Researcher: The target is a FaeA/PapI family transcriptional regulator from Enterobacterales, possibly just one domain of it. The binder is a nanobody. These are the starting sequences.
Target: MEGCNKGKQDNYSVIIDVIKYKFYCGEQWVSTRQIADAANMTIYQARQYLMSLSDAGVVIRAGGGKGGKVRWSLNY
Starting nanobody: QVQLVESGGGLVQAGGSLRLSCAASGYTISNYDMGWFRQAPGKEREGVAAMNSDGSLALYADSVKGRFTISRDKGKNTVYLQMDSLKPEDTATYYCAALPSTTYSPDPSHWGQGTQVTVSS
How does the starting design sit?

Modeller: Every structure and ranking here is a computer estimate drawn from predicted interfaces; nothing has been measured. Numbering simply runs along each chain.

The nanobody leans mainly on a target helix around Tyr21 and Tyr24. In CDR1, Asp33 forms a salt bridge with target Lys20 and hydrogen-bonds to target Tyr21, though it also sits near the like-charged target Asp17. In CDR2, Ala50, Leu57 and Leu59 pack against target Tyr21, the two leucines also reaching target Val18, while Asn52 hydrogen-bonds to target Gln9. In CDR3, Leu99 packs on target Tyr21 and Tyr24, Thr103 on target Leu74, and Pro106 on target Tyr76. The backbones of Asn52, Pro100 and Pro106 hydrogen-bond to target Tyr21, Lys20 and Tyr24 respectively.

Researcher: Round one makes three CDR2 replacements: p.Met51Tyr, p.Ser56Leu and p.Leu57Met. Met51 and Ser56 only graze target Tyr21 and Gln9; Leu57 packs on target Asp17, Val18 and Tyr21. What happens?

Modeller: The variant ranks worse, so the starting design remains the current lead. Yet Leu56 now packs on target Asn5 and Lys8, Met57 adds target Val14, and the binder's Asp62 gains a salt bridge with target Lys22. Tyr51 still only grazes Tyr21. These contacts don't explain the drop.

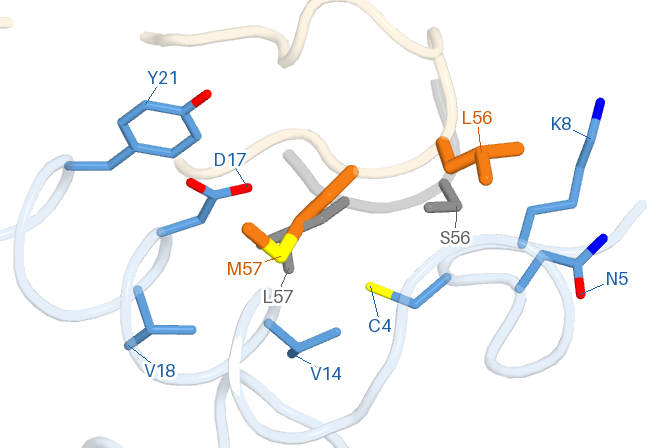
p.Leu57Met and p.Ser56Leu near target Asn5, Lys8, Val14 and Tyr21, with old side chains gray, new ones orange and target residues blue. Each close-up shows one of several predicted models, with close polar atoms joined by dashes; only those that persist from model to model count as bonds in the text.

Researcher: Next come p.Asn52Glu, p.Pro100Asp and p.Thr103Gly. They touch the hydrogen bonds to target Gln9, Tyr21 and Lys20, and the packing on target Leu74.

Modeller: This trio ranks far worse and isn't kept. The model finds no placement it trusts, so new contacts can't be read. One possible reason is that glycine has no side chain with which to cover Leu74, but the three changes can't be separated here.

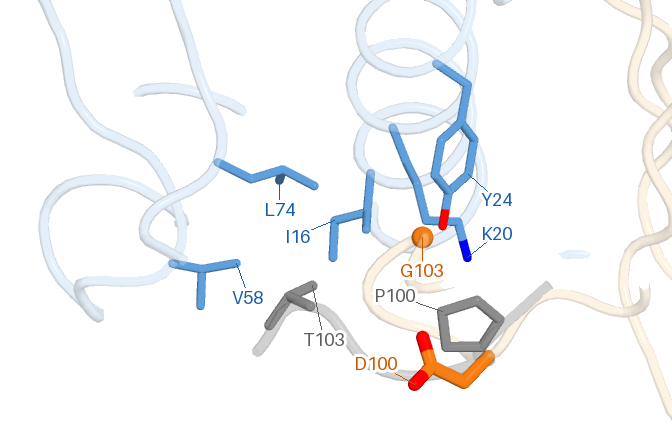
p.Thr103Gly and p.Pro100Asp, laid onto the earlier design's pose, near target Lys20, Tyr24, Val58 and Leu74.

Researcher: What about p.Asp33Thr with p.Ser56Arg? Asp33 holds the salt bridge to target Lys20 and bonds to target Tyr21; Ser56 brushes target Gln9.

Modeller: The pair is predicted to weaken binding by a large margin, and the lead is unchanged. Its placement is too uncertain to interpret. Threonine carries no charge, so it can't replace the salt bridge, which may contribute; arginine's share is unknown.

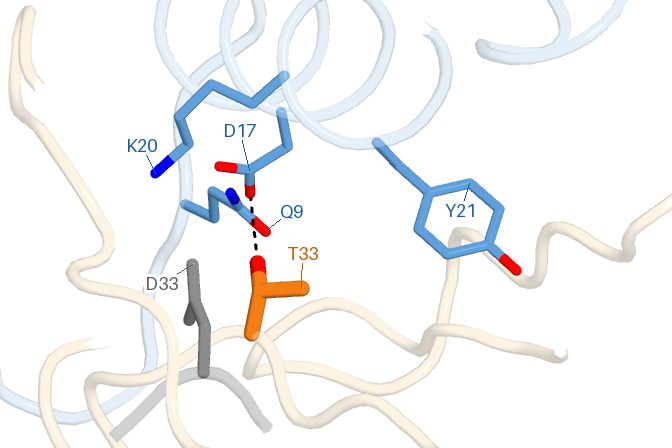
p.Asp33Thr beside target Asp17, Lys20 and Tyr21.

Researcher: Then p.Leu99Phe and p.Thr103Gly, both in CDR3. Leu99 packs on target Tyr21 and Tyr24, Thr103 on target Leu74. Does a ring among tyrosines help?

Modeller: Not in this combination, which ranks far worse and is dropped. The predicted complex is unreliable. Phenylalanine is bulkier than leucine and may not fit the same space, but glycine changes alongside it.

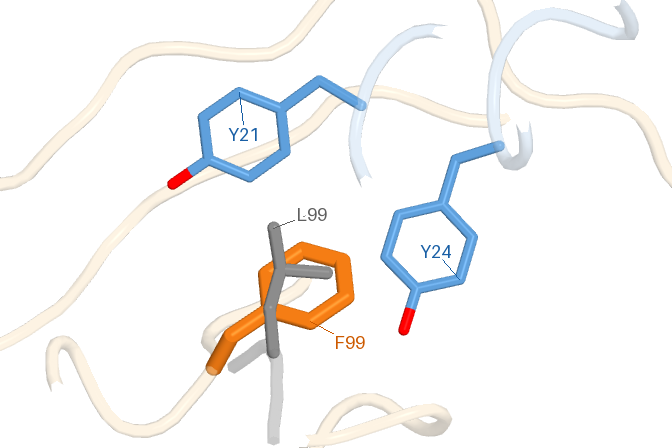
p.Leu99Phe beside target Tyr21 and Tyr24.

Researcher: Now p.Pro100Asp and p.Thr103Gly return without the change at Asn52. The contacts at stake are the backbone bond to target Lys20 and the packing on target Leu74.

Modeller: The pair ranks worse, though not by the large margin seen when p.Asn52Glu was added, so that glutamate appears to do further harm. Asp100 only skims target Lys20 and Tyr24, and Gly103 hardly meets target Tyr76. Losing the side chain at 103 plausibly costs packing. The lead stays.

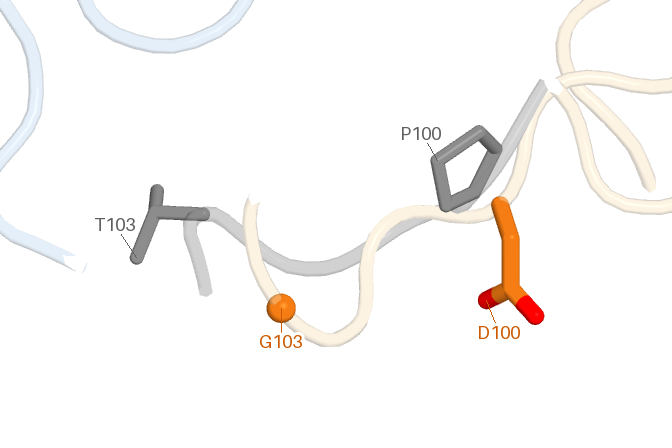
p.Thr103Gly and p.Pro100Asp, with the old binder laid onto the new pose and no target residue close enough to draw.

Researcher: How do p.Asn52Val and p.Leu57Ile fare? Asn52 bonds to target Gln9 and Tyr21; Leu57 packs on target Asp17, Val18 and Tyr21.

Modeller: Far worse in the ranking, and neither is carried forward. No dependable pose emerges. Valine's side chain can't hydrogen-bond to Gln9, a likely loss, but isoleucine's effect can't be split from it.

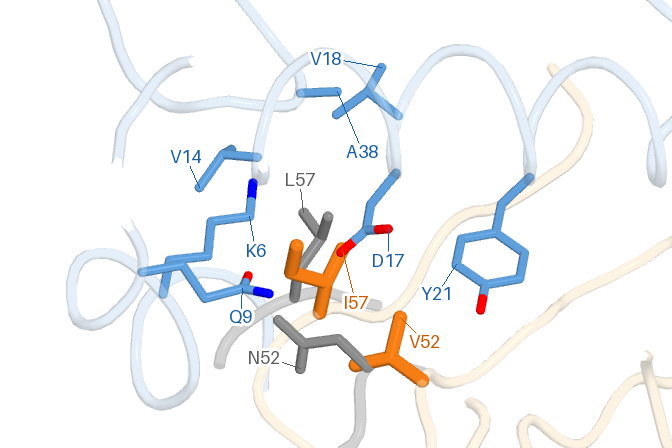
p.Leu57Ile and p.Asn52Val near target Gln9, Val14, Asp17, Val18 and Tyr21.

Researcher: The next set is p.Ala50Gln, p.Asp54Glu and p.Thr103Ile. Ala50 packs on target Tyr21, Asp54 skims target Gly7, and Thr103 packs on target Leu74.

Modeller: It ranks about level with the current lead, which is kept. Gln50 reaches target Tyr24 as well as Tyr21, Glu54 lies lightly near target Lys6, and Ile103 packs on target Val58 instead of Leu74. Contacts gained and lost may roughly cancel.

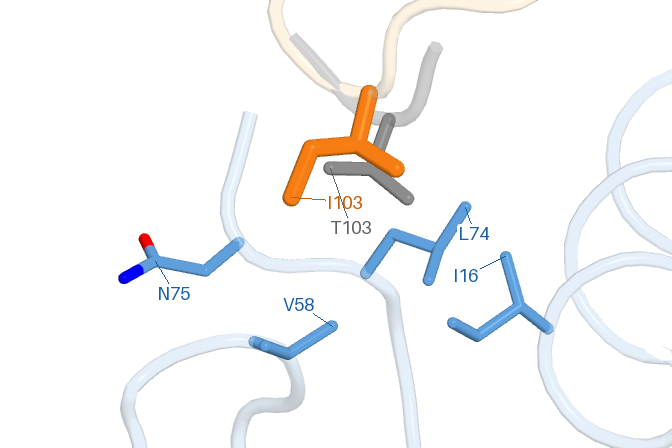
p.Thr103Ile near target Ile16, Val58, Leu74 and Asn75.

Researcher: Consider p.Asn52Gln, p.Leu57Phe and p.Thr103Ser. Glutamine keeps an amide at the Gln9 contact, phenylalanine stays greasy where Leu57 meets target Val18 and Tyr21, and serine is a smaller partner for target Leu74.

Modeller: Even so, the set is predicted to weaken binding greatly, and the lead holds. The modelled pose can't be trusted. Both glutamine and phenylalanine are larger than what they replace, so crowding is possible, but no single change can be blamed.

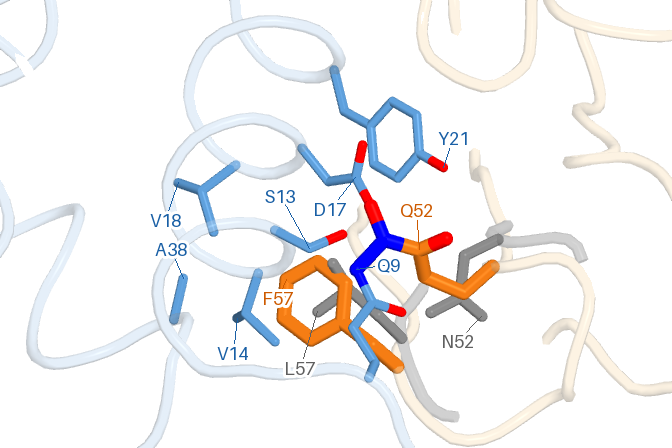
p.Leu57Phe and p.Asn52Gln near target Gln9, Val14, Asp17, Val18 and Tyr21.

Researcher: Now two lysines and a serine: p.Asn52Lys, p.Leu57Lys and p.Pro106Ser. Pro106 packs on target Tyr76 and its backbone bonds to target Tyr24; Asn52 and Leu57 have their usual contacts.

Modeller: This variant ranks far worse and goes no further. The model can't place it with confidence. A charged lysine is a poor substitute for leucine against Val18 and Tyr21, which may be part of the cause.

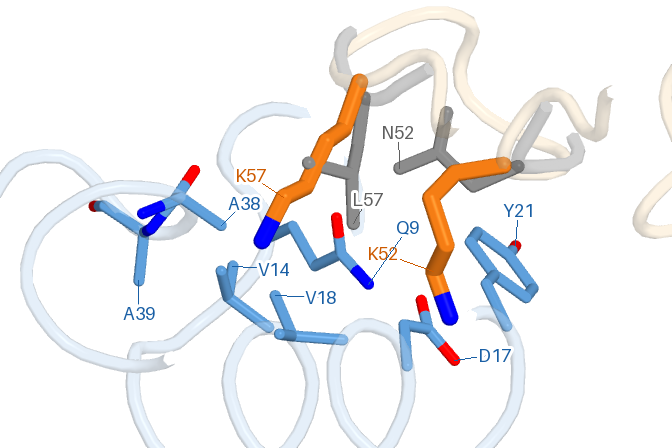
p.Leu57Lys and p.Asn52Lys, laid onto the earlier design's pose, near target Gln9, Val14, Asp17, Val18 and Tyr21.

Researcher: Does p.Pro106Phe, paired with p.Met51Tyr, do better against target Tyr76? Met51 only grazes target Tyr21.

Modeller: No, the pair ranks worse, and the lead is unchanged. Phe106 keeps the backbone bond to target Tyr24 but loses the packing on Tyr76, while the binder's Leu59 gains contact with target Lys22. The lost packing may matter, though Tyr51 changes too.

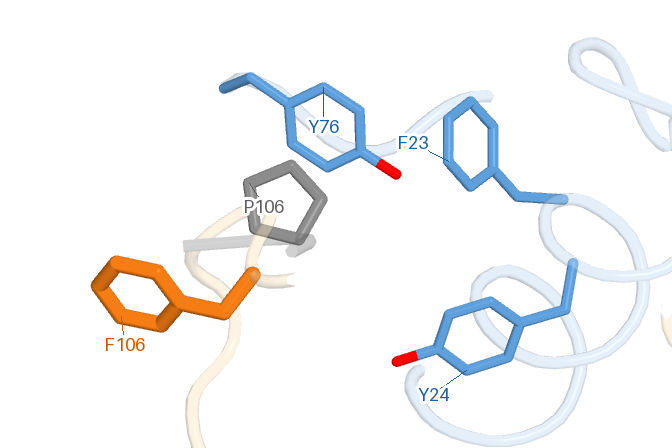
p.Pro106Phe near target Phe23, Tyr24 and Tyr76.

Researcher: Next are p.Asp33Ser, p.Leu59Phe and p.Pro106Thr. They alter the salt bridge to target Lys20, the packing on target Val18 and Tyr21, and the contact with target Tyr76.

Modeller: Together they rank worse and are set aside. Ser33 hydrogen-bonds to target Asp17 but, being uncharged, can't keep the salt bridge, a plausible cost. Phe59 holds Tyr21 but not Val18. Thr106 packs on target Phe23 and Tyr76 and retains its backbone bond to Tyr24. Elsewhere, Leu57 trades Tyr21 for Val14, Ala61 loses target Cys25, and the backbone of Thr102 bonds to Lys20.

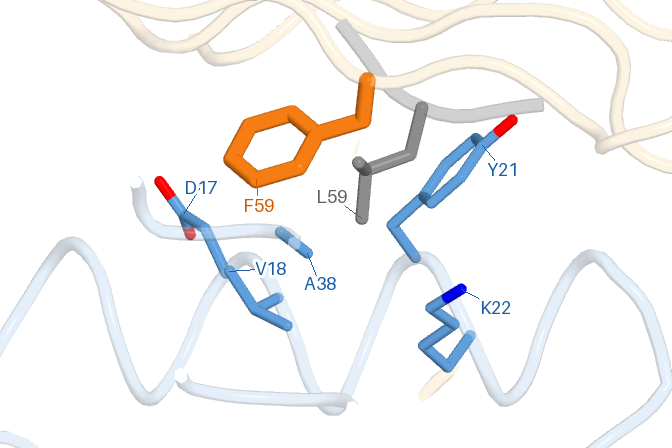
p.Leu59Phe near target Asp17, Val18, Tyr21 and Lys22.

Researcher: p.Leu99Phe is back, now with p.Asp107Ser. Leu99 packs on target Tyr21 and Tyr24; Asp107 has no steady target contact.

Modeller: The ranking falls far again, and the lead stays. There is no reliable pose to read. Two different partners have now accompanied Phe99 to a large drop, so its extra bulk is a reasonable suspect, not a proven cause.

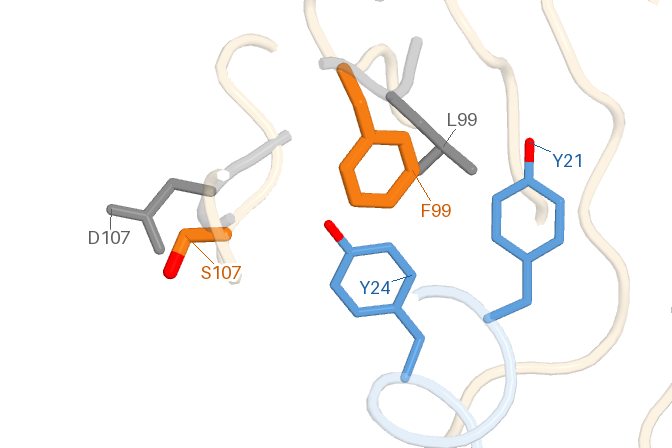
p.Leu99Phe and p.Asp107Ser, with target Tyr21 and Tyr24.

Researcher: How about p.Asp54Gln, p.Leu57Gln and p.Pro106Ser? Asp54 barely meets target Gly7, Leu57 packs on target Val18 and Tyr21, and Pro106 on target Tyr76.

Modeller: Binding is predicted to weaken strongly, so none is adopted. The computed placement is too doubtful for contact reading. Polar glutamine is less suited than leucine to a greasy contact, which may count at 57.

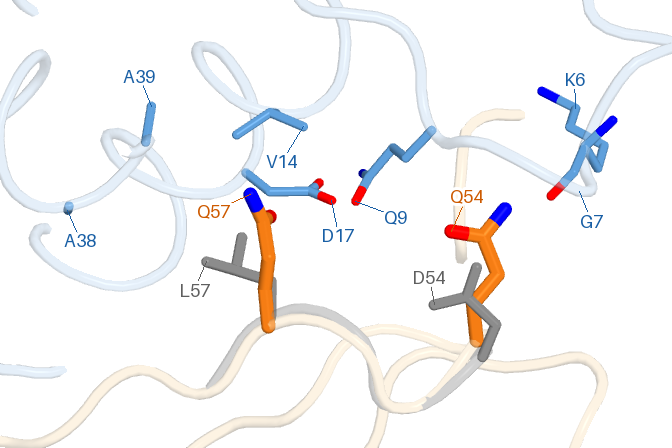
p.Leu57Gln and p.Asp54Gln, laid onto the earlier design's pose, near target Gly7, Gln9, Val14 and Asp17.

Researcher: Three central residues change next: p.Asp33Val, p.Leu57Gln and p.Leu99Gln. All three pack on target Tyr21, and Asp33 also pairs with target Lys20.

Modeller: The result ranks far worse, leaving the lead in place. The model gives no firm answer on how it would sit. Valine removes the charge and the glutamines put polar groups where leucines packed; any or all could contribute.

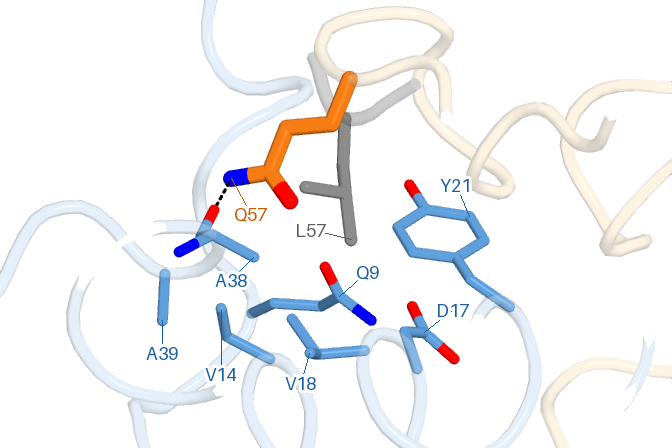
p.Leu57Gln near target Val14, Asp17, Val18 and Tyr21.

Researcher: p.Asp33Asn is a gentler change in size. It comes with p.Leu59Ser, where Leu59 packs on target Val18 and Tyr21.

Modeller: Still far worse, and not retained. Again the pose is unresolved. Asparagine is close to aspartate in size but lacks its charge, and serine offers much less greasy surface than leucine. Either could hurt.

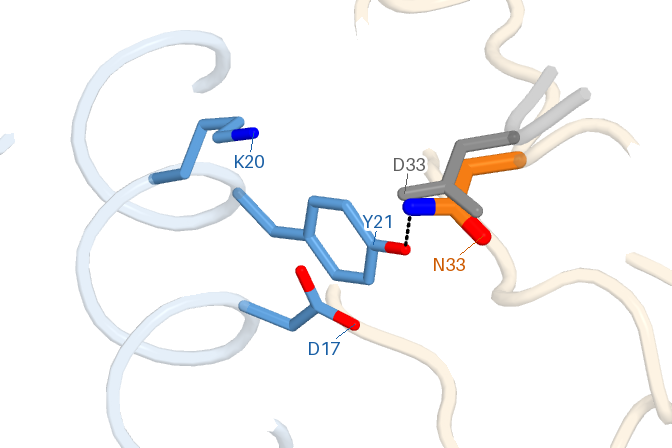
p.Asp33Asn beside target Asp17, Lys20 and Tyr21.

Researcher: Now two aromatics in CDR2: p.Ala50Phe and p.Asp54Phe. Ala50 packs on target Tyr21; Asp54 just touches target Gly7.

Modeller: This pair ranks better and becomes the current lead, with both replacements carried forward. Phe50 packs on target Tyr21, Tyr24 and Cys25, Phe54 packs on target Gln9, and Leu59 gains target Lys22. The larger aromatic side chains probably cover more of the target, though their shares can't be divided.

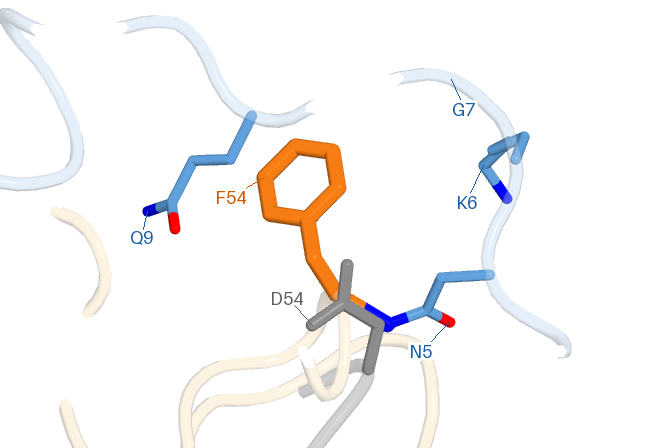
p.Asp54Phe near target Asn5, Lys6, Gly7 and Gln9.

Researcher: On that lead, try p.Asp33Thr and p.Phe50Ile. Asp33 has the salt bridge to target Lys20, and Phe50 packs on target Tyr21, Tyr24 and Cys25.

Modeller: The double change ranks far worse, and the lead keeps Asp33 and Phe50. Its pose is not credible enough to describe. Threonine lacks the charge and isoleucine lacks the ring, so both are possible causes.

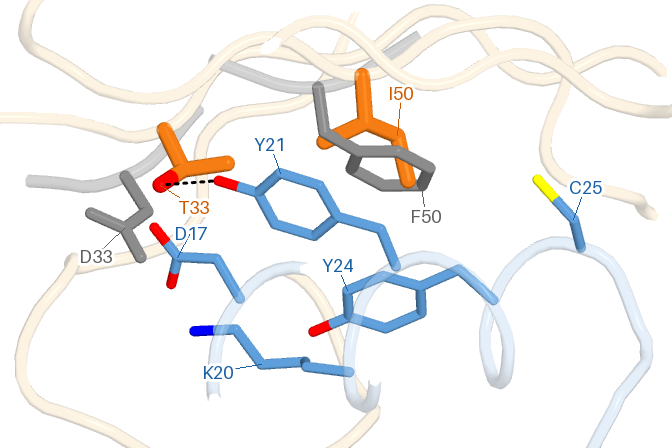
p.Phe50Ile and p.Asp33Thr near target Lys20, Tyr21, Tyr24 and Cys25.

Researcher: And p.Asn31Tyr with p.Leu99Val? Asn31 has no steady target contact; Leu99 packs on target Tyr21 and Tyr24.

Modeller: There is essentially no change in rank, so the lead stands. Tyr31 finds no steady contact either, and Val99 keeps target Tyr24 but gives up Tyr21. Valine is smaller but still greasy, which may be why the swap is tolerated.

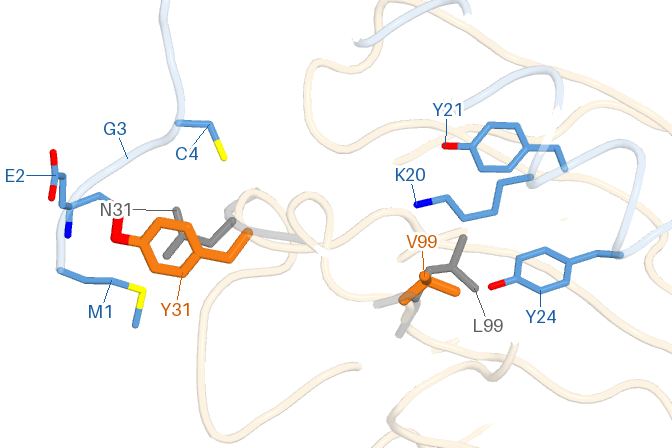
p.Leu99Val and p.Asn31Tyr near target Met1, Glu2, Tyr21 and Tyr24.

Researcher: Next, p.Phe54Tyr, p.Thr103Tyr and p.Pro106Lys. In the current lead, Phe54 packs on target Gln9, Thr103 only lightly meets target Ile16 and Leu74, and Pro106 packs on target Phe23 and Tyr76.

Modeller: The trio is predicted to strengthen binding, and all three are adopted. Tyr54 packs on target Gly7, Lys8 and Gln9, and Tyr103 on target Val58 and Leu74. Lys106 keeps the packing and the backbone bond to target Tyr24. The larger ring at 103 likely fills space threonine left open, but the gain belongs to the set.

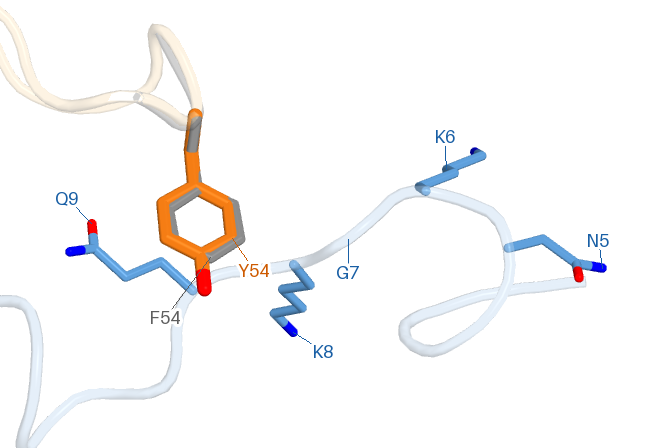
p.Phe54Tyr near target Lys6, Gly7, Lys8 and Gln9.

Researcher: Which design finishes best?

Modeller: This one, with p.Ala50Phe, p.Asp54Tyr, p.Thr103Tyr and p.Pro106Lys relative to the start. It ranks far better than the starting design, and its predicted pose is confident.
Final nanobody: QVQLVESGGGLVQAGGSLRLSCAASGYTISNYDMGWFRQAPGKEREGVAFMNSYGSLALYADSVKGRFTISRDKGKNTVYLQMDSLKPEDTATYYCAALPSTYYSKDPSHWGQGTQVTVSS

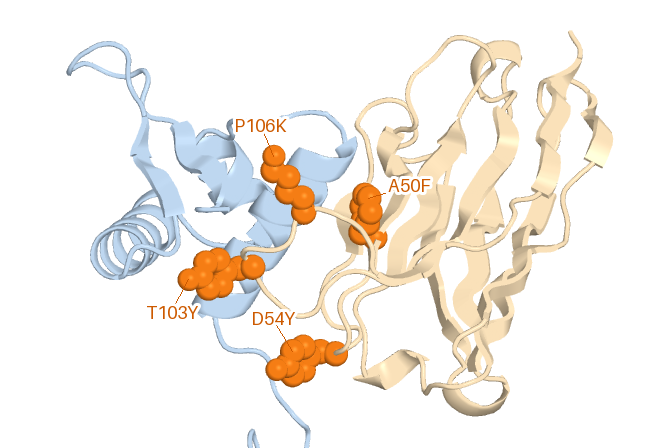
The whole final complex, with the target pale blue, the binder pale orange and the side chains that differ from the start as orange spheres.

Researcher: So what does this target want from a binder?

Modeller: The predictions favor a greasy, partly aromatic surface over target Tyr21 and Tyr24, framed by a few polar contacts. At 50, a large aromatic looks best: phenylalanine came with a gain, glutamine was neutral, and isoleucine appeared in a failed pair. At 57, leucine is the safe choice, since every replacement tried ranked worse in company. Leucine also looks sound at 59. At 99, leucine or valine seems acceptable, while phenylalanine and glutamine appeared only in large drops.

Keep Asp33: every uncharged substitute came with a loss, consistent with a useful salt bridge to target Lys20. Keep Asn52 too, because no replacement held up and glutamate made an already weaker pair worse. At 54 and 103, tyrosine is favored, reaching target Gly7 to Gln9 and target Val58 and Leu74. Avoid glycine at 103. At 106, lysine sits in the best design, whereas serine, threonine and phenylalanine came with losses.

Most replacements arrived in groups, so treat these as leanings about single positions, not proof.